Designing a minibinder for coenzyme PQQ synthesis protein D (PqqD) from Bacillota

Target sequence: MKIKEGLILRNIAGSTVVVSTGEASLDFYGMIKLNQTGKVVWEGIDKGLSEKEIVLKLLDEYDVEKDIIESDVHNMINQMYEAGFLVDE

Starting binder: QKKKLENYEDFLYFIIIPAFVRPPGGGGEEIYIIRVFDAQKNELIEIEENSKEAFERAFEEALRRFQ

The predicted pose of the binder on its target:
Amino acid sequence: MKIKEGLILRNIAGSTVVVSTGEASLDFYGMIKLNQTGKVVWEGIDKGLSEKEIVLKLLDEYDVEKDIIESDVHNMINQMYEAGFLVDE
Amino acid sequence: QKKKLENYEDFLYFIIIPAFVRPPGGGGEEIYIIRVFDAQKNELIEIEENSKEAFERAFEEALRRFQ
């Protein structure tokens, strides 16, 4: 899985957002506001981490409940696919 | 030492869609709309403004509110 080309992570007004550029803006007009966990997931995918590696990173670096974070990461990845933000390699 | 994760909520992202609408017939002011959706595409907020300045303020507030 990889981020659709043209979705660019930015910091705007202290918030982490993703904006569409180039051909991505033909399919999606808007901004994606990421919370702190969402930022870790987004950046992890962009670096080539698997879903499991992202979960392990969150468990190692943050004080979070395993079952909840596994579900949240899994759901975000599925929601990103359904929205057209992720593509298969 | 592990960090505390302050944005530990049901959805990890929200979608903010601005829209600009001109009244039919070419008269009147442009209308600026901000719609916010959760990651399951439920609409949470719709804000209508009639100036670019008010729109920009509402947009920044939406960014702050959904953290």

All structures and outcomes here are computed predictions; no binding was measured.

1. Problem: Binder Lys3 pairs its backbone with target Glu61 and Asp63, while Tyr13 nestles among target Ile32, Leu34, Met76 and Phe85. Would K3I/Y13R hurt the predicted grip? Solution: Yes, severely. The binder cannot be placed reliably. Burying a charge among nonpolar residues is a plausible cause, though K3I may contribute.

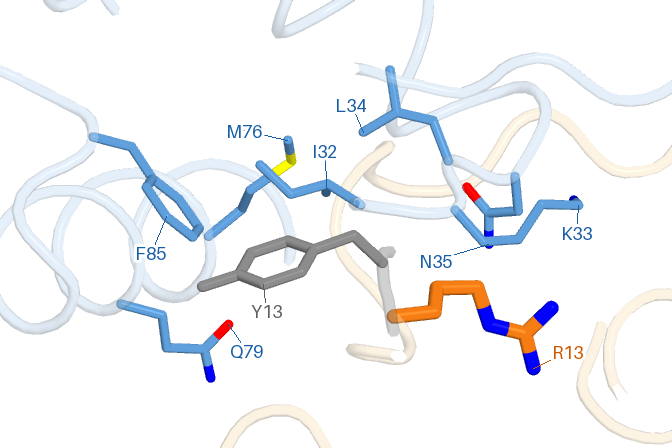
Y13R laid onto the earlier pose near target Ile32, Met76 and Phe85, with the old side chain gray, the new orange and target residues blue. Each close-up shows one of several predicted models, with close polar atoms joined by dashes; the text goes by what most predictions agree on, which may be fewer bonds.

2. Problem: Binder Tyr13 fills that same pocket, and loop residue Ala39 touches target Gln79. Say we engineer Y13R/A39P. Predicted gain, loss or no real change? Solution: A large loss, with no dependable pose. Arginine is again suspect, but proline could also distort its loop.

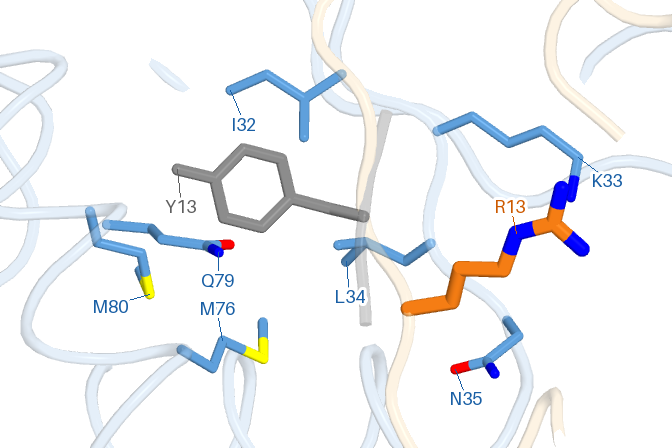
Y13R beside target Ile32, Leu34 and Met76.

3. Problem: Binder strand residue Pro18 rests against target Tyr29, and helix residue Phe66 has a backbone hydrogen bond to target Lys33. Does P18E/F66Y disrupt the modelled association? Solution: Yes. Tyr66 keeps the bond, but Glu18 only grazes target Tyr29 and Gly30. The binder shifts, and Leu12 loses its backbone pairing with target Asn35. Neither mutation can be singled out.

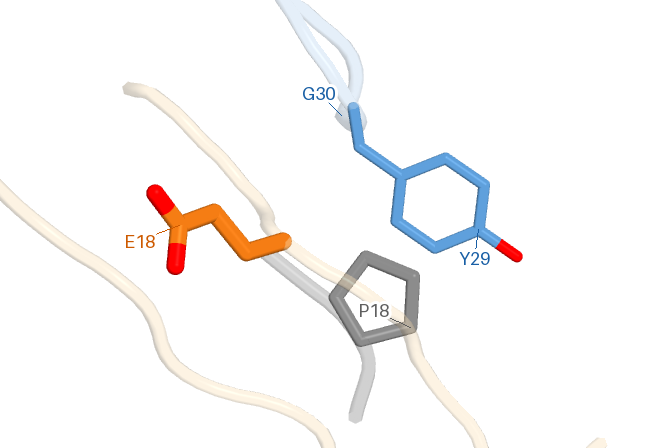
P18E beside target Tyr29 and Gly30.

4. Problem: Binder Leu5, in a loop, contacts target Gln36, Thr37, Tyr62 and Val64; strand residue Ile17 skims target Tyr29. Would L5F/I17L weaken predicted binding? Solution: Yes, greatly, leaving the placement uncertain. Phenylalanine may crowd its site, or leucine may suit the strand less well.

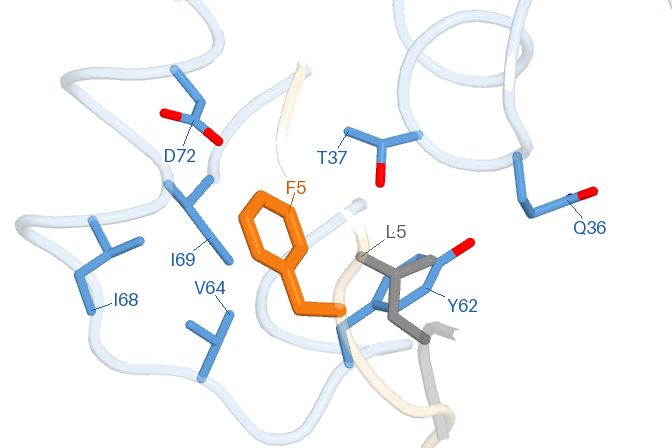
L5F near target Gln36, Thr37, Tyr62 and Val64.

5. Problem: Binder Lys3 lies along target Glu61 to Asp63, and Ile17 brushes target Tyr29. Say we introduce K3I/I17V. What is the predicted effect? Solution: A large loss. Ile3 touches target Tyr62 but loses the backbone pairing, and Val17 makes no lasting contact. Removing a positive charge near acidic residues may also matter.

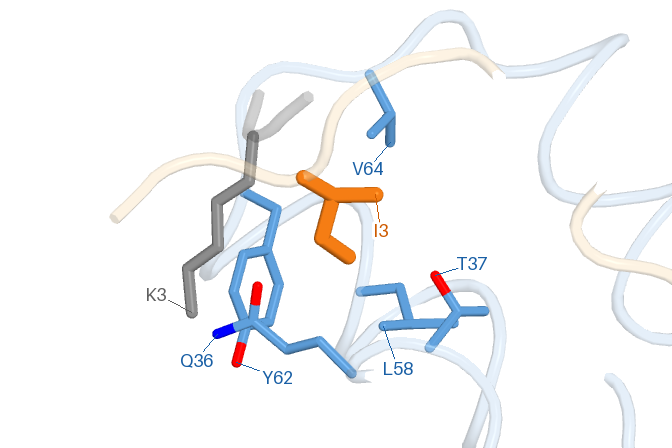
K3I near target Tyr62 and Val64, with the old binder laid onto the new pose.

6. Problem: Binder Leu5 leans on target Tyr62 and its neighbors, while helix residue Glu60 has no regular target partner. Does L5P/E60L disrupt the predicted association? Solution: Yes, badly; no trustworthy pose emerges. Proline may restrict the loop, although E60L is not cleared.

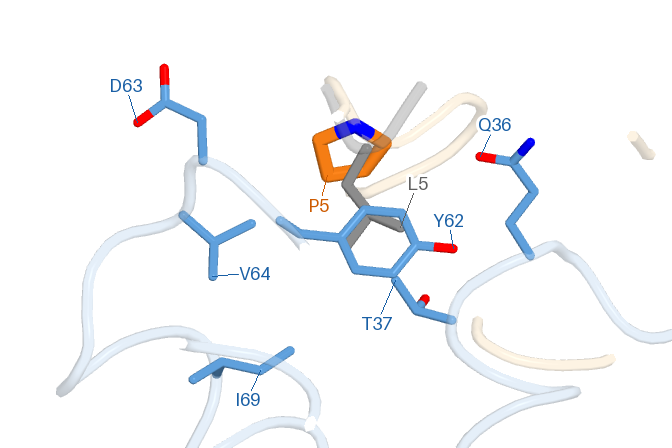
L5P near target Gln36, Thr37 and Tyr62.

7. Problem: In the binder's strand, Ile15 contacts target Phe28 and Phe85, and Pro18 contacts target Tyr29. Would I15V/P18E hurt the predicted grip? Solution: No, it improves, and this becomes the best design so far. The strand appears to slide by one residue: Val15 pairs with target Lys33, Ile17 pairs with target Met31, and Phe14 takes over Tyr13's pocket. Binder Phe11 settles onto target Thr37 and Tyr62, while Glu18 hardly touches the target. The new alignment probably helps, but P18E also appeared in a losing variant, so the credit stays with the pair.

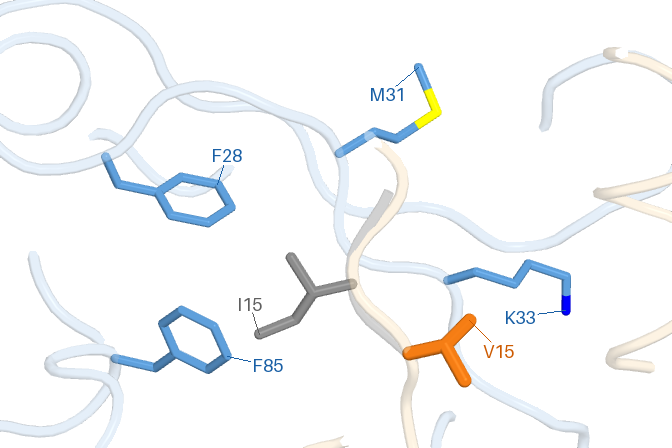
I15V near target Phe28, Met31, Lys33 and Phe85.

8. Problem: With I15V/P18E carried forward, binder Asp10 grazes target Asn35, and Ile17 pairs with target Met31 and touches Lys33. Say we add D10Y/I17V. Predicted gain, loss or neither? Solution: A large loss. The model finds no convincing placement, so contacts cannot show which mutation is responsible.

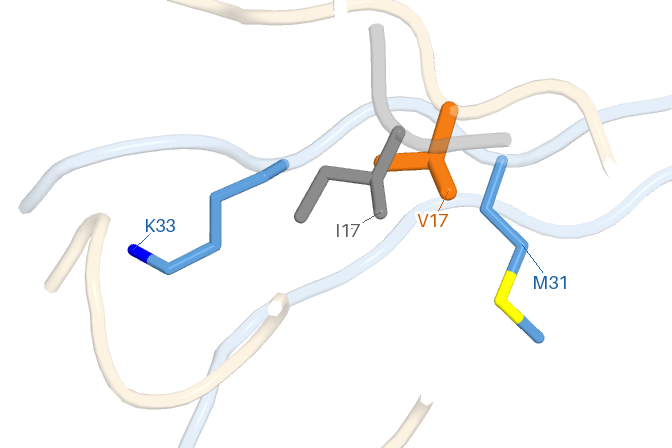
I17V beside target Met31 and Lys33.

9. Problem: Binder Leu5 touches target Tyr62, and helix residue Leu63 sits against target Ile12, Ser15 and Lys33. Does L5I/L63Q disrupt the modelled association? Solution: Yes, severely, and the pose becomes unreliable. Polar glutamine may be a poor substitute for leucine's nonpolar packing, though L5I could share the blame.

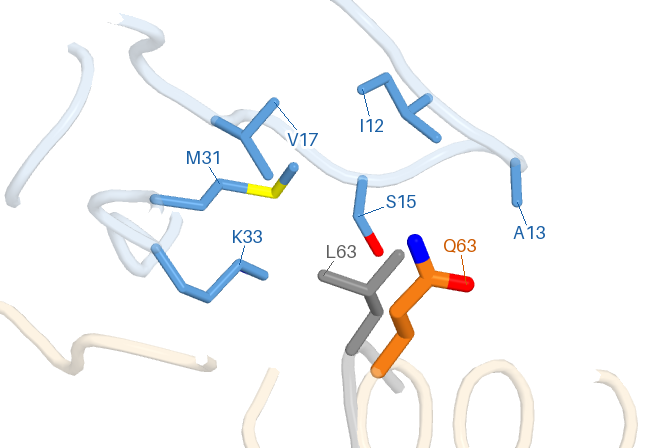
L63Q laid onto the earlier pose near target Ile12, Ser15 and Lys33.

10. Problem: Binder Phe11 covers target Thr37, Tyr62, Val64 and Ile69, while its loop neighbor Leu12 fits against target Val41, Val73 and Met76. Would F11A/L12F weaken predicted binding? Solution: Yes, greatly, with no credible pose. Alanine probably leaves a hollow, and phenylalanine may overfill the adjacent site.

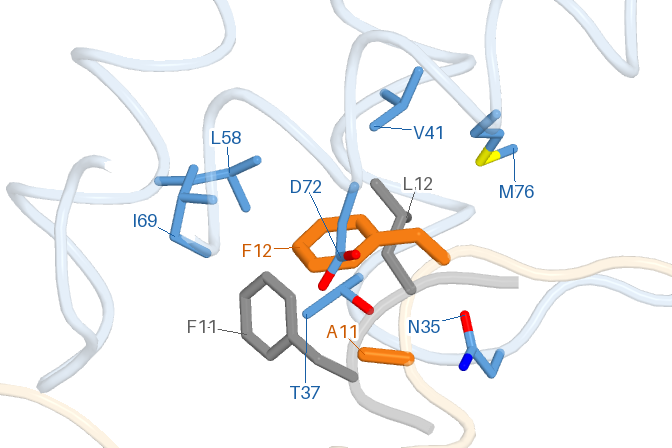
F11A/L12F near target Thr37, Val41, Ile69 and Met76.

11. Problem: Binder Lys3 pairs with target Glu61, and Gln67, at the chain's end, hydrogen-bonds to target Ser15. Say we make K3I/Q67N. Which way does predicted binding move? Solution: Far down. Ile3 keeps the pairing, but Asn67 loses the bond and merely brushes target Lys33. Binder Phe14 also leaves target Phe85, and Val15 and Ile17 stop packing against target Lys33, suggesting a looser strand.

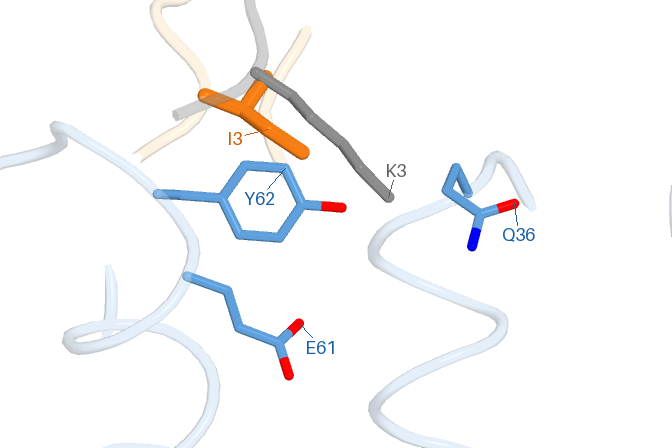
K3I near target Glu61 and Tyr62.

12. Problem: Binder Leu63 contacts target Ile12, Ser15 and Lys33, and Gln67 bonds to that serine. Does L63F/Q67D disrupt the predicted association? Solution: Yes, strongly, even though Asp67 keeps the bond and adds a salt bridge to target Lys33. Phe63 trades target Ile12 and Ser15 for Val17 and Met31, and binder Val15 stops packing on target Lys33. The ring may displace more useful contacts.

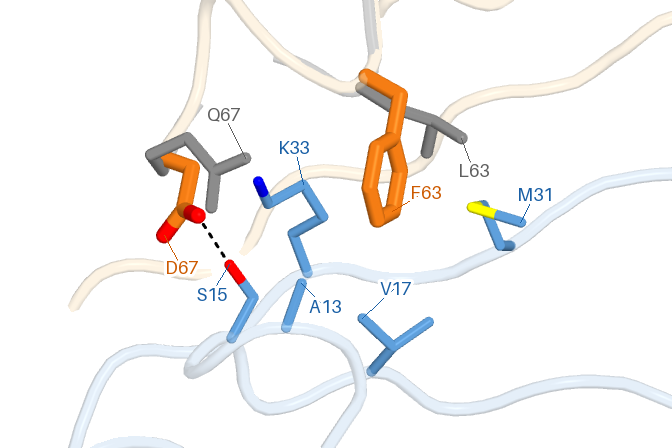
L63F/Q67D near target Ser15, Met31 and Lys33, with the old binder laid onto the new pose.

13. Problem: Binder Tyr13 now lies against target Asn35, held by backbone hydrogen bonds, and Glu60 skims target Ala13. Would Y13R/E60L hurt the predicted grip? Solution: Yes, considerably. Arg13 keeps the bonds but not the packing, and Leu60 gains nothing. Binder Ile16 and Ile17 lose packing on target Ile32 and Lys33, which may explain part of the drop.

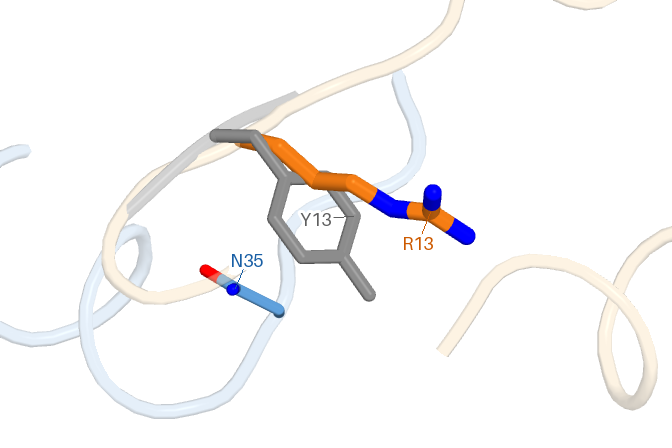
Y13R beside target Asn35.

14. Problem: Binder Lys3 touches target Tyr62, and Leu12 occupies the site lined by target Val41, Val73 and Met76. Say we engineer K3R/L12S. Gain, loss or no change in modelled binding? Solution: A large loss. Arg3 keeps backbone pairing but leaves target Tyr62, while Ser12 only brushes target Gln79. Serine is probably too small and polar for leucine's site.

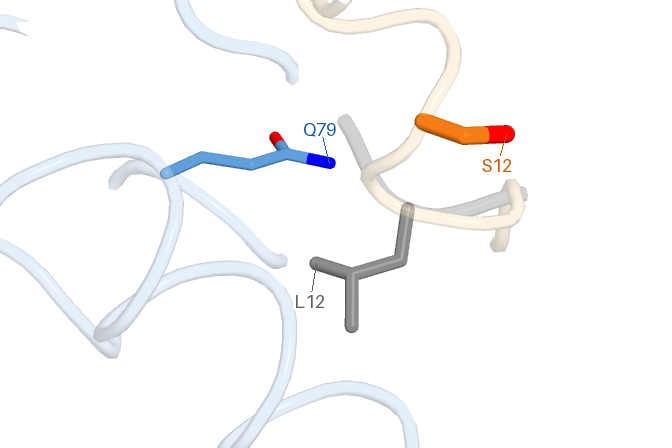
L12S near target Gln79, with the old binder laid onto the new pose.

15. Problem: Binder strand residue Ala19 makes no consistent target contact, and Gln67 bonds to target Ser15. Does A19L/Q67N disrupt the predicted association? Solution: No, it promotes it, giving a new best design so far. Leu19 packs against target Tyr29 and pairs with its backbone, while Asn67 bonds to target Ser15 and Lys33. Extending the paired strand likely helps. Q67N fared poorly alongside K3I, however, and neither mutation was tested alone.

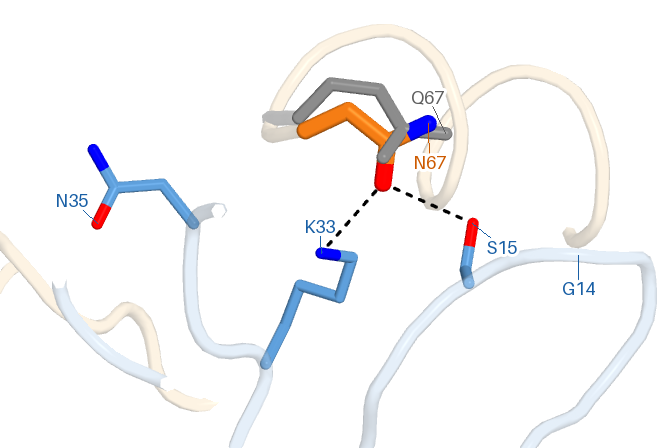
Q67N near target Ser15 and Lys33.

16. Problem: With A19L/Q67N also carried forward, binder Tyr13 rests on target Asn35 and Ile17 on target Lys33. Would Y13R/I17V weaken predicted binding? Solution: Yes. Arg13 stays on target Asn35, but Val17 keeps only its backbone pairing with target Met31, and binder Asn67 lets go of target Ser15. Valine may be too short to reach the lysine.

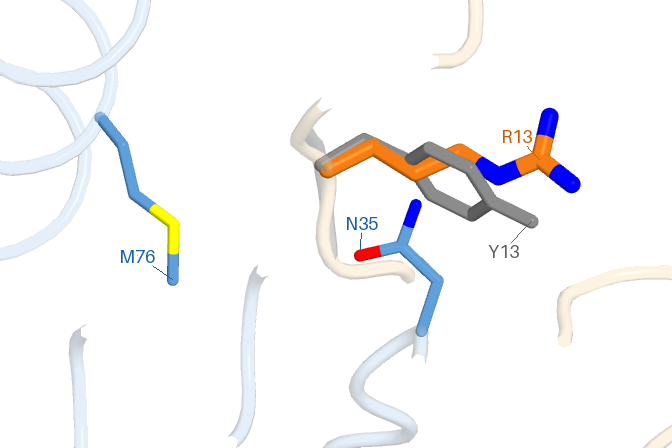
Y13R near target Asn35 and Met76.

17. Problem: Binder Phe14 sits among target Ile32, Met76, Gln79 and Phe85, and Leu63 against target Ile12, Ser15 and Lys33. Say we introduce F14L/L63P. What does the model predict? Solution: A large loss. Leu14 no longer reaches target Gln79 or Phe85, and Pro63 comes away from the target. An underfilled pocket and a disturbed helix could both contribute.

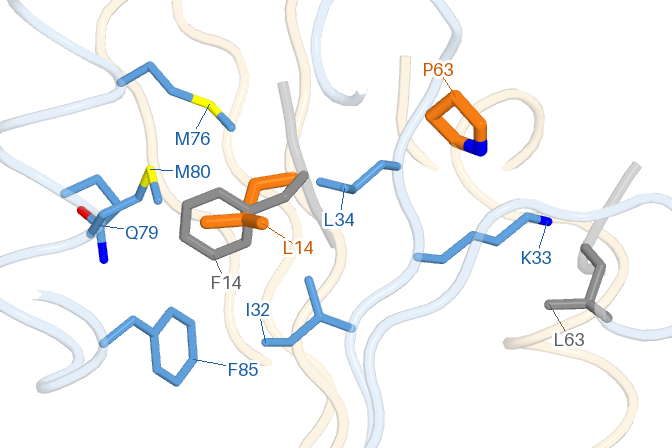
F14L/L63P with target Ile32, Lys33, Met76 and Phe85.

18. Problem: Binder Phe14 fills the pocket by target Ile32 and Phe85, and Ile17 lies along target Met31 and Lys33. Does F14Y/I17L disrupt the modelled association? Solution: Yes, severely, leaving no reliable pose. The hydroxyl may fit poorly in this alignment, but tyrosine occupied the pocket in the starting design, and I17L has accompanied a collapse before.

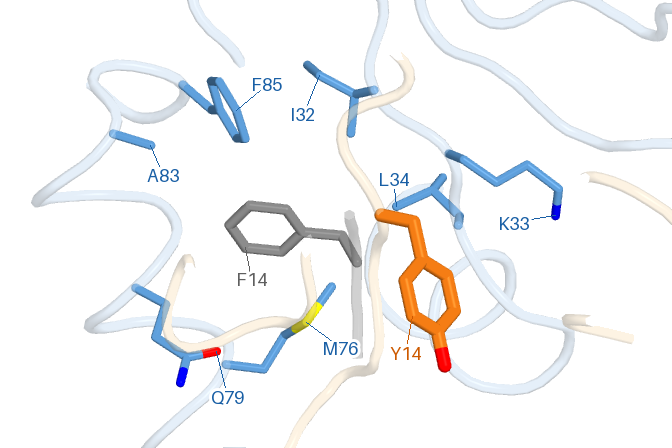
F14Y laid onto the earlier pose near target Ile32, Met76 and Phe85.

19. Problem: Binder Lys3 pairs with target Glu61, and Leu12 contacts target Val41, Val73 and Met76. Would K3I/L12A hurt the predicted grip? Solution: Yes, greatly; the binder's position becomes uncertain. Alanine likely leaves the hydrophobic site empty, though every variant with K3I has also lost.

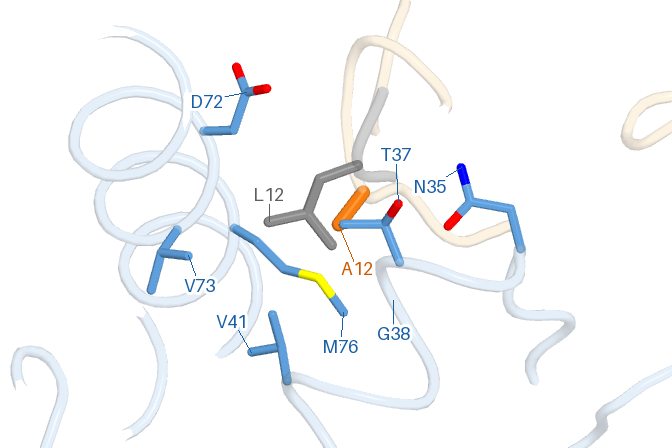
L12A near target Val41, Val73 and Met76.

The best design overall carries I15V/P18E/A19L/Q67N. It is predicted to bind far better than the start, with a confidently modelled interface.

Final binder: QKKKLENYEDFLYFVIIELFVRPPGGGGEEIYIIRVFDAQKNELIEIEENSKEAFERAFEEALRRFN

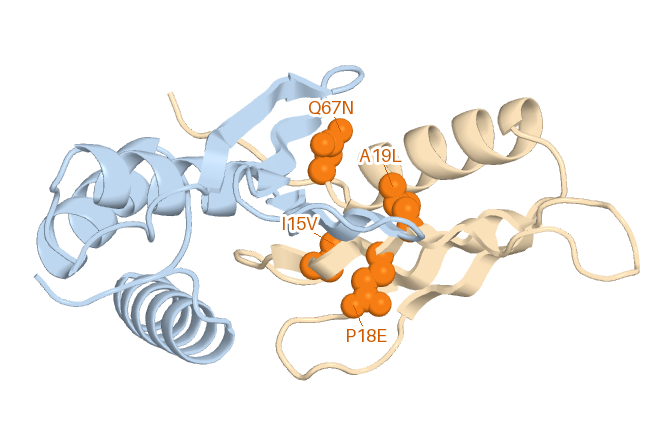
The final complex, with the target pale blue, the binder pale orange and side chains that differ from the start as orange spheres.

The predictions favor a binder strand whose Val15, Ile17 and Leu19 pair with the backbone of target Lys33, Met31 and Tyr29, their nonpolar side chains adding packing. They favor hydrophobic anchors of matching size: binder Phe11 over target Tyr62 and Ile69, Leu12 against target Val41 and Met76, and Phe14 between target Ile32 and Phe85. At the edges, they support binder Lys3 and Leu5 near target Tyr62, Leu63 against target Ile12, and a neutral amide at position 67 bonding to target Ser15 and Lys33.

They disfavor shrinking or enlarging the anchors, making them polar, replacing binder Lys3 or Ile17, putting arginine at binder position 13, and introducing proline at the contacts tested. Because mutations always came in pairs, these preferences for individual positions remain inferences.